# Side-chain recognition between a minibinder and a YkgJ family protein

The target is a YkgJ family cysteine cluster protein from Verrucomicrobiota.

Target sequence: MKPSLTDALCTRCGLCCDGSLFADVELANNDEASALEVMGLEIEDADGEDAGLLLQPCGALKGTRCSIYPHRPDCCRTFECRLLQEVKRGTVSVEIAQGKIAEALRQIERVNELIARLGAGHERLPLKERCAEALALSEEVVANPAMNRKRAELRAAMTSVERLLRETFLEQGRGRS

Starting minibinder sequence: SREEARREGRKEFRKLLREAKRRGLSLEEFRREVEKLRSSLSPEAYRYVLILFSLIRDDESFAFYLRQ

This is the structural model for those sequences.
């Protein structure tokens, strides 16, 4: 029996859960939210009667695998990123998809290294938020050419990561409006 | 704590994004709503709100955030 595409790709990826693609996940109902809270996951109440938000990086993500896989909320069970969809359609091979995942992880690692060079810590925050915080805090110290170069490198790396993630995993095309 | 302020700011910013989507706010209207949060948040939490708002540079990025 051939392993599922999810087994070949998503268990080596983690981007849908680690705060790289999303800051949170919208839950379908309060029963889902309560079940996840019992498991120790971080749920933020939504305004009014809306269901809560499962915050990312998700506490259930261990390495690149979900530790509560059989108990995932509906949105996690039904979501398929663009890359997975393309592999299922046969327009991208598994090997090419694995290469795209590896490249995305490498670029994210580069962003993390640049964040660290600015002196920022490793907070459990979505990737975009960590980058924005690092840039903002670095601007509160006395500017110098070396610091300006580090910020420019980080902005460029983050721009590249954002483009790669959007084009590979999220949307097939850009909005024009 | 700093972590608590960050969580508070992020929570209020996300709440405002959901409201902006529901109400169909323009980016300029959203900016004014962000400014109103200053009076209801600690200074450190509001600083984090401003950090998050810095991710929204133009109408295109705003539309992206509203879809999420």
């Amino acid at each position: 029996m051939k392993p599922s595409l999810t087994d070949a790709l998503c268990t080596r990826c983690g981007l849908c859960c680690d705060g790289s693609l999303f800051a949170d996940v919208e839950l379908a109902n309060n029963d889902e939210a309560s079940a996840l809270e019992v498991m120790g996951l971080e749920i933020e109440d939504a305004d009014g009667e809306d269901a809560g938000l499962l915050l990312q990086p998700c506490g259930a993500l261990k390495g690149t695998r979900c530790s509560i896989y059989p108990h995932r909320p509906d949105c996690c069970r039904t979501f398929e990123c663009r890359l997975l969809q393309e592999v299922k359609r046969g327009t991208v091979s598994v090997e090419i998809a694995q290469g795209k995942i590896a490249e995305a992880l490498r670029q994210i690692e580069r962003v993390n290294e640049l964040i660290a060079r600015l002196g920022a810590g490793h907070e459990r925050l979505p990737l975009k938020e960590r980058c924005a915080e690092a840039l903002a805090l670095s601007e509160e110290v006395v500017a110098n050419p070396a610091m300006n170069r580090k910020r420019a490198e980080l902005r460029a790396a983050m721009t590249s990561v954002e483009r790669l993630l959007r084009e590979t995993f999220l949307e097939q095309g850009r909005g024009r409006s | 704590s700093r972590e608590e302020a960050r969580r508070e700011g992020r929570k209020e910013f996300r709440k405002l994004l959901r409201e902006a989507k529901r109400r169909g706010l323009s980016l300029e209207e959203f900016r004014r709503e962000v400014e109103k949060l200053r009076s209801s948040l600690s200074p450190e939490a509001y600083r984090y709100v401003l950090i998050l708002f810095s991710l929204i540079r133009d109408d295109e990025s705003f539309a992206f955030y509203l879809r999420q």

All structures, and the effect of every replacement on binding, are computed predictions rather than measurements.

## 1. R18Y

Arg18, in the binder's first helix, rests against the target's Ala46. If the binder is edited by R18Y, it is predicted to bind less strongly, so the starting design remains the best design so far.

The tyrosine still meets Ala46 and also lies against the target's Asp50, forming a hydrogen bond with it. These added contacts do not explain the loss. One possibility is that arginine's positive charge suits this acidic stretch of the target even without a salt bridge.

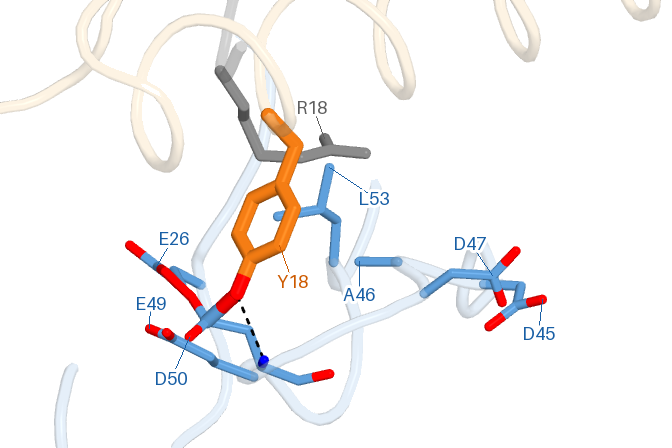
R18Y, with the old side chain in gray, the new one in orange, and target residues including Ala46, Asp47 and Asp50 in blue. These views use one predicted model apiece and draw its polar contacts as dashes; some don't hold up in repeat predictions, and the text doesn't count them.

## 2. Y65H

Tyr65, in the binder's fourth helix, only grazes the target's Lys128. Given Y65H, the variant is expected to roughly equal the best design so far in binding, and it is not carried forward.

The smaller histidine ring makes no lasting contact with the target. Tyrosine's light touch apparently contributes little that can be lost.

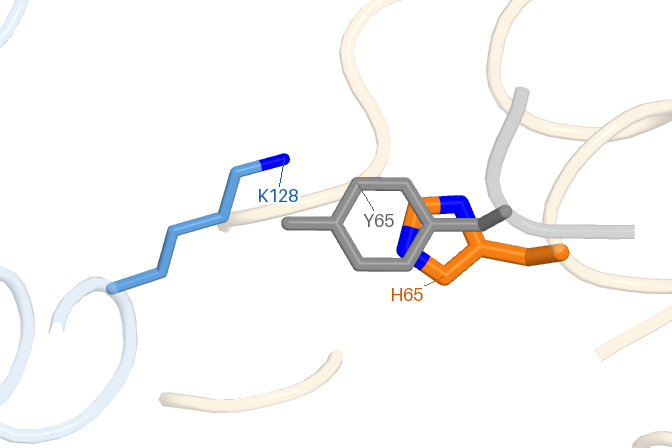
Y65H, shown with the target's Lys128.

## 3. E8A

Glu8, in the binder's first helix, has no stable partner on the target. E8A versus the best design so far is a tie in predicted binding, and Glu8 stays.

Alanine makes no lasting contact either. Both residues are comfortable in a helix, so exchanging them away from the interface probably disturbs little.

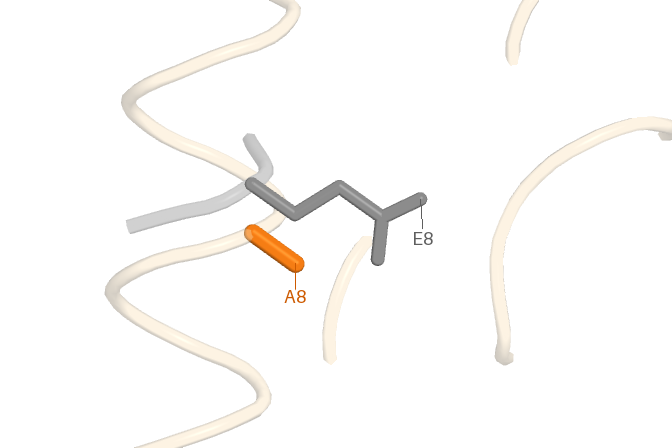
E8A, with no target residue close enough to be drawn.

## 4. E60K

Glu60, in the binder's fourth helix, makes no persistent contact with the target, and E60K reverses its charge. Set against the best design so far, the variant is predicted to bind about the same, and it is not kept.

Lysine also finds no partner. In this pose, the sign of the charge at position 60 seems to matter little.

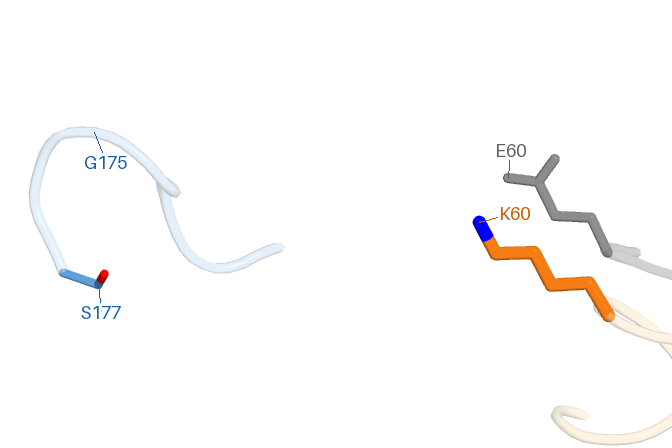
E60K, shown with the target's Gly175 and Ser177.

## 5. Y65R

The binder's Tyr65, with its glancing contact to the target's Lys128, now becomes arginine. Y65R leaves the design an about equally good binder in the prediction, so the starting sequence stands.

Arginine, like histidine, fails to settle against the target. A positive side chain is an unlikely partner for lysine, but a flexible one can probably turn toward solvent at little cost.

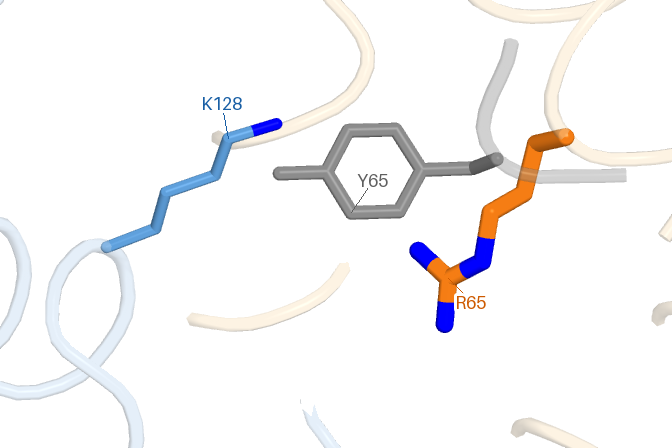
Y65R, shown with the target's Lys128.

## 6. R18F

The binder's Arg18, which leans on the target's Ala46, is replaced by phenylalanine. With R18F, the binder is predicted to hold the target less strongly than the best design so far does, and arginine is retained.

Phenylalanine has no steady contact with the target. Tyrosine makes contacts here and phenylalanine does not, yet both fall behind. This points to something they share, plausibly the loss of a long, positive side chain near acidic target residues.

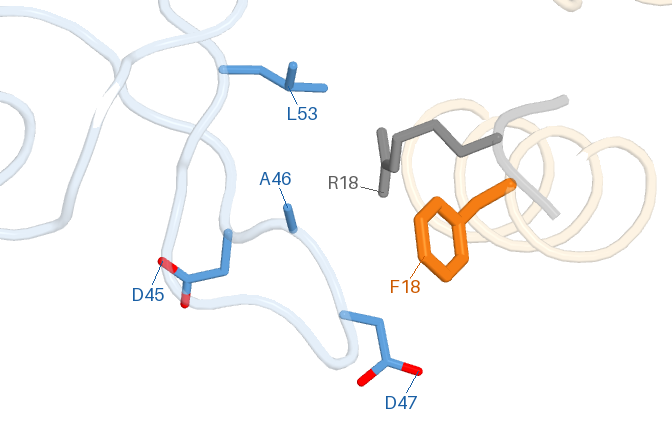
R18F, shown with the target's Asp45, Ala46, Asp47 and Leu53.

## 7. K11G

Lys11, in the binder's first helix, lies against the target's Glu44. Given K11G, the variant is expected to fall short of the best design so far in binding, and it is set aside.

Glycine only brushes Glu44. The replacement removes both packing surface and a positive charge beside an acidic residue, and glycine also tends to loosen helices. Any of these could contribute.

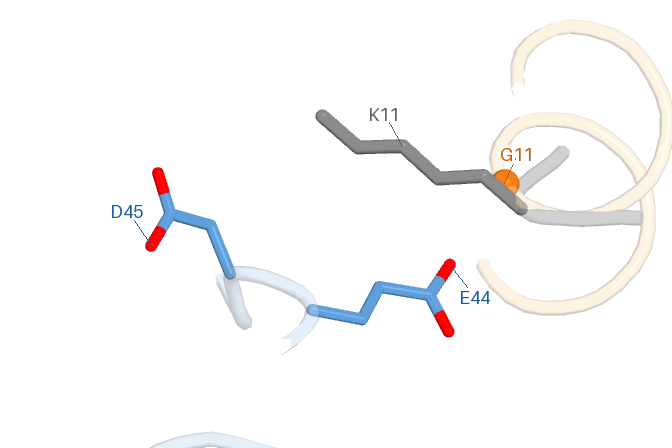
K11G, shown with the target's Glu44 and Asp45.

## 8. Y65W

The binder's Tyr65, which just reaches the target's Lys128, becomes tryptophan. Y65W versus the best design so far gives a large advantage in predicted binding to the variant, which becomes the new best design so far.

Tryptophan sits firmly against Lys128, and the binder shifts on the target. The binder's Arg2 gains packing and a salt bridge with the target's Glu140, while the binder's Glu3 comes near the like-charged target Glu123. Salt bridges from the binder's Arg7 and Arg14 to the target's Glu42 and Asp24, respectively, are lost, as is a hydrogen bond from the binder's Tyr48 to the target's Glu129.

The broad indole ring probably covers the lysine's hydrocarbon stem in a way that tyrosine, histidine and arginine do not. The gain belongs to this one replacement, although some of it may come through the altered pose.

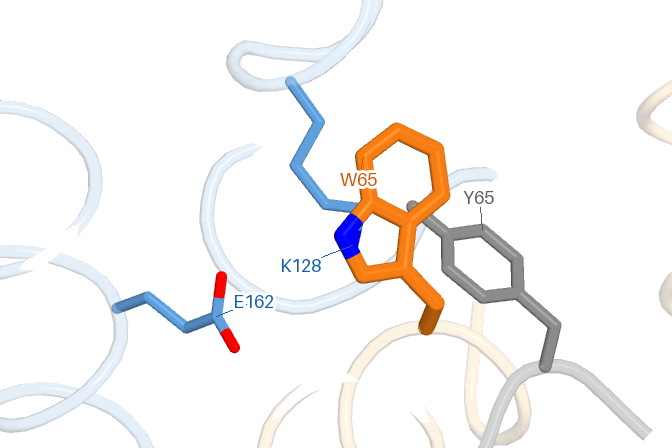
Y65W, shown with the target's Lys128 and Glu162.

## 9. Y48W and E60R

In the design carrying Trp65, Tyr48 of the binder's third helix covers the target's Ala132, Glu133 and Ala136 and hydrogen-bonds to Glu133. The binder's Glu60 now rests on the target's Arg166. Set against the best design so far, the variant with Y48W and E60R is predicted to bind far more weakly, and both replacements are dropped.

Trp48 still touches Glu133 and Ala136 but loses Ala132 and the hydrogen bond, while Arg60 puts a positive charge beside Arg166. The binder's Arg47 and Arg57 gain hydrogen bonds, but its Arg2 and Arg6 lose contacts, including the salt bridge from Arg6 to the target's Glu140. A poorer fit at 48 and repulsion at 60 are both plausible, and they cannot be separated. The neutral result for E60K does not settle the matter, because it comes from the earlier pose.

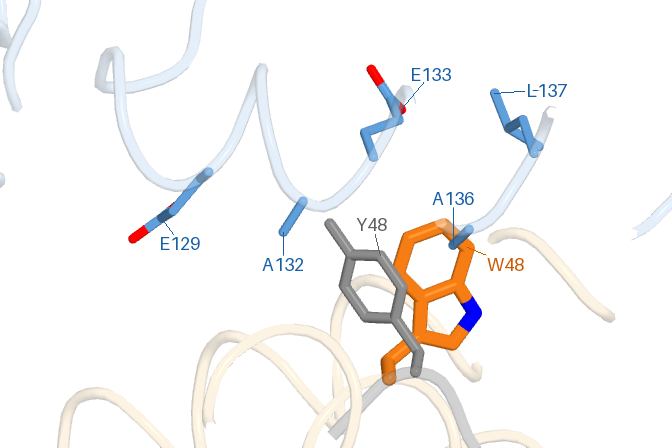
Y48W, shown with target residues including Ala132, Glu133 and Ala136.

## 10. K15N and R18E

The binder's Lys15 lies against the target's Asp47 and forms a salt bridge with it, while the binder's Arg18 now rests on the target's Leu53. Together, K15N and R18E leave the design a weaker predicted binder than the best design so far, and neither is kept.

Asn15 loses hold of the target, and Glu18 sits near the target's negatively charged Asp24 and Glu26. An attraction has apparently been traded for a repulsion. Neither replacement is isolated, but the result agrees with the other variants that remove the positive charge at 18.

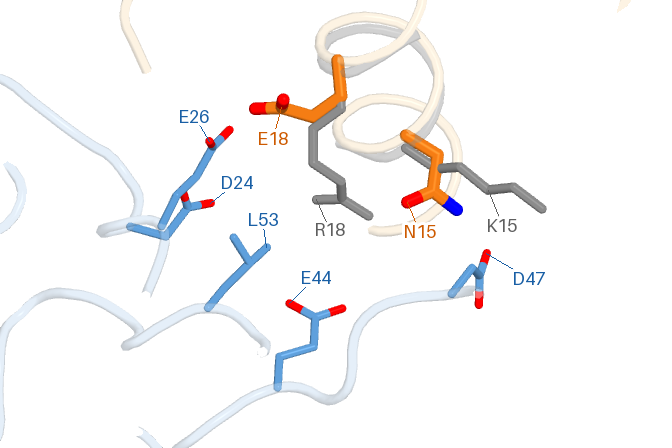
K15N and R18E, shown with target residues including Asp24, Glu26, Asp47 and Leu53.

## 11. R67A and Q68N

At the binder's C-terminus, Arg67 lies against the target's Leu170, and Gln68 shares a backbone-to-backbone hydrogen bond with the target's Ala23. If the binder is edited by R67A and Q68N, it is predicted to bind about as strongly as the best design so far, which stays unchanged.

Ala67 only skims the target's Phe22 and Leu170. Asn68 rests on Ala23 and hydrogen-bonds to the backbone of the target's Ala23 and Asp24, with a further bond to Asp24. The backbone of the binder's Glu60 also gains a hydrogen bond to the target's Arg166. The new bonds may offset the lost packing, or neither change may matter much.

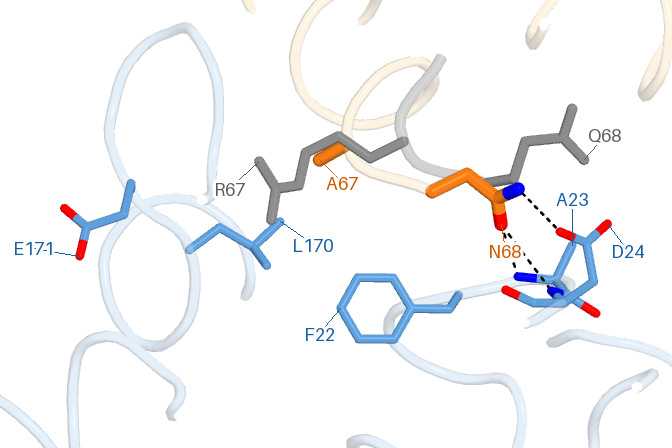
R67A and Q68N, shown with the target's Phe22, Ala23, Asp24, Leu170 and Glu171.

## 12. L55E

Leu55, in the binder's third helix, nestles against the target's Cys131 and Ala132. Given L55E, the variant is expected to bind less well than the best design so far, and leucine stays.

Glutamate keeps Ala132, loses Cys131 and forms a salt bridge with the target's Arg155. The pose shifts: the binder's Arg6 and Lys11 gain salt bridges to the target's Glu123 and Asp47, respectively, while the binder's Arg2 leaves the target's Glu140. Stripping water from a carboxylate to place it on a nonpolar patch probably costs more than the new ion pairs return.

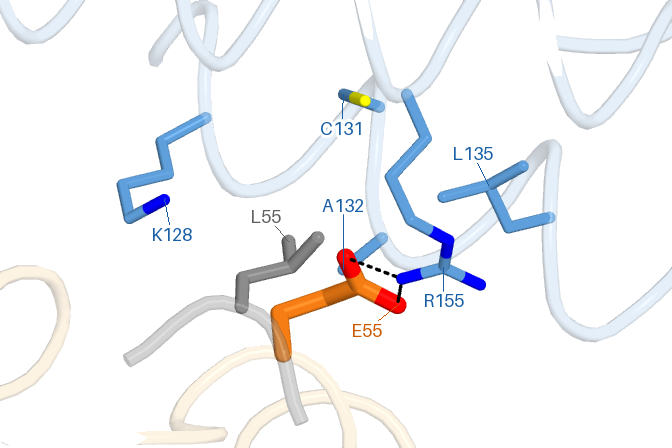
L55E, shown with target residues including Cys131, Ala132 and Arg155.

## 13. E60D and Q68S

The binder's Glu60 rests on the target's Arg166, and its Gln68 pairs backbone to backbone with the target's Ala23. E60D and Q68S shorten both side chains. Set against the best design so far, the variant is predicted to bind more tightly, and both replacements are carried forward alongside Y65W.

Asp60 keeps the negative charge but scarcely reaches Arg166. Ser68 preserves the backbone bond, settles against the target's Phe22 and hydrogen-bonds to the target's Lys128. These contacts make serine a tempting explanation, but neither replacement is tested alone, so the gain belongs to the pair.

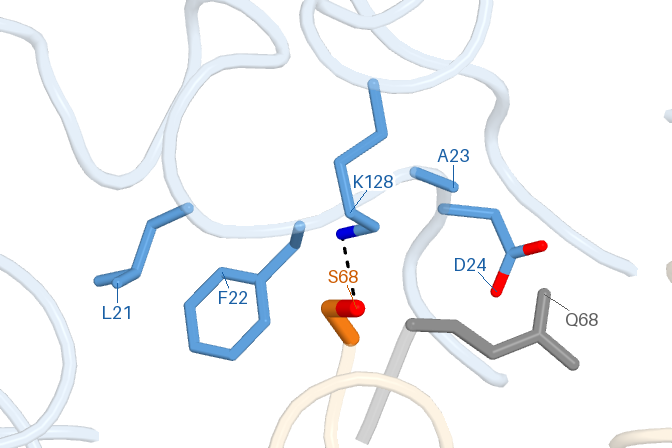
Q68S, shown with target residues including Phe22, Ala23 and Lys128.

## 14. F64K

Phe64, in the binder's fourth helix, sits among the target's Lys128, Glu162, Leu165, Arg166 and Leu170. F64K leaves the design a far weaker predicted binder than the best design so far, and phenylalanine is retained.

Lysine makes no lasting contact, and the binder adopts a different pose. The two leucines and the hydrocarbon stems of the charged residues probably form a nonpolar pocket that suits an aromatic ring. A lysine there would have to bury its charge near Lys128 and Arg166.

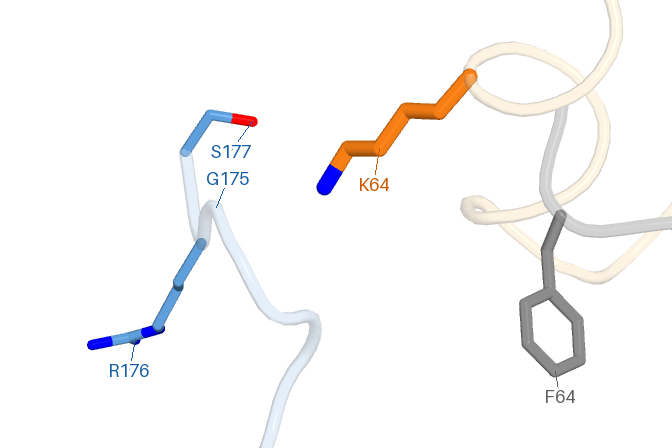
F64K, with the old binder laid onto the new pose, shown with the target's Gly175, Arg176 and Ser177.

## 15. L52N and S54A

In the binder's third helix, Leu52 lies against the target's Glu129 and Ala132, and Ser54 hydrogen-bonds to the target's Arg155. L52N with S54A versus the best design so far is a tie in predicted binding, and the pair is not adopted.

Asn52 only grazes leucine's former partners, and Ala54 has no stable contact. The pose shifts, with the binder's Arg6 and Lys11 gaining salt bridges to the target's Glu123 and Asp47, respectively, as the binder's Arg2 and Arg6 lose theirs to the target's Glu140. Either the original contacts at 52 and 54 are modest contributors, or the rearrangement compensates for them.

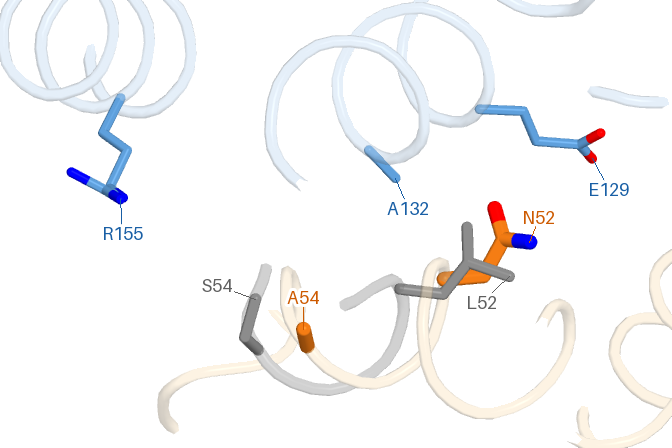
L52N and S54A, shown with the target's Glu129, Ala132 and Arg155.

## What the target wants from a binder

The best design overall carries E60D, Y65W and Q68S. It is predicted to bind far better than the starting design, and its interface is modelled with confidence.

Final minibinder sequence: SREEARREGRKEFRKLLREAKRRGLSLEEFRREVEKLRSSLSPEAYRYVLILFSLIRDDDSFAFWLRS

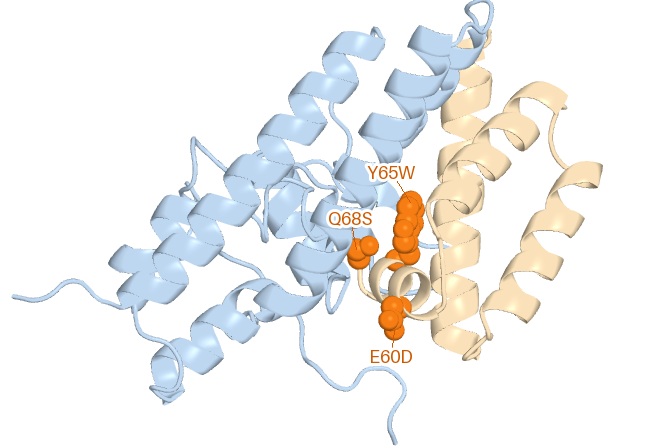
The whole final complex, with the target in pale blue, the binder in pale orange, and the side chains that differ from the start as orange spheres.

The predictions favor two aromatic anchors on the binder's fourth helix: Phe64 beside the target's Leu165 and Leu170, and Trp65 against the target's Lys128. They also favor, as a pair, a short acidic residue at binder position 60 and a small polar one at 68.

Along the binder's third helix, the favored design lays Tyr48, Ile51 and Leu55 over the largely nonpolar patch around the target's Ala132. Leucine is preferred to glutamate at 55, whereas Tyr48 is tested only in a pair and Ile51 not at all. Along the first helix, the predictions favor long, positive side chains at 11, 15 and 18, near acidic parts of the target, though the evidence for 15 also comes from a pair. The binder's Arg2, Arg6, Arg10 and Arg14 all form modelled salt bridges with target glutamates, but none is varied.

The predictions disfavor charges at the binder's nonpolar contacts, the loss of positive residues from its first helix, and tryptophan at 48 combined with arginine at 60. On the whole, they reward a side chain that matches the shape and charge of its surroundings more reliably than one that simply adds a hydrogen bond or a salt bridge.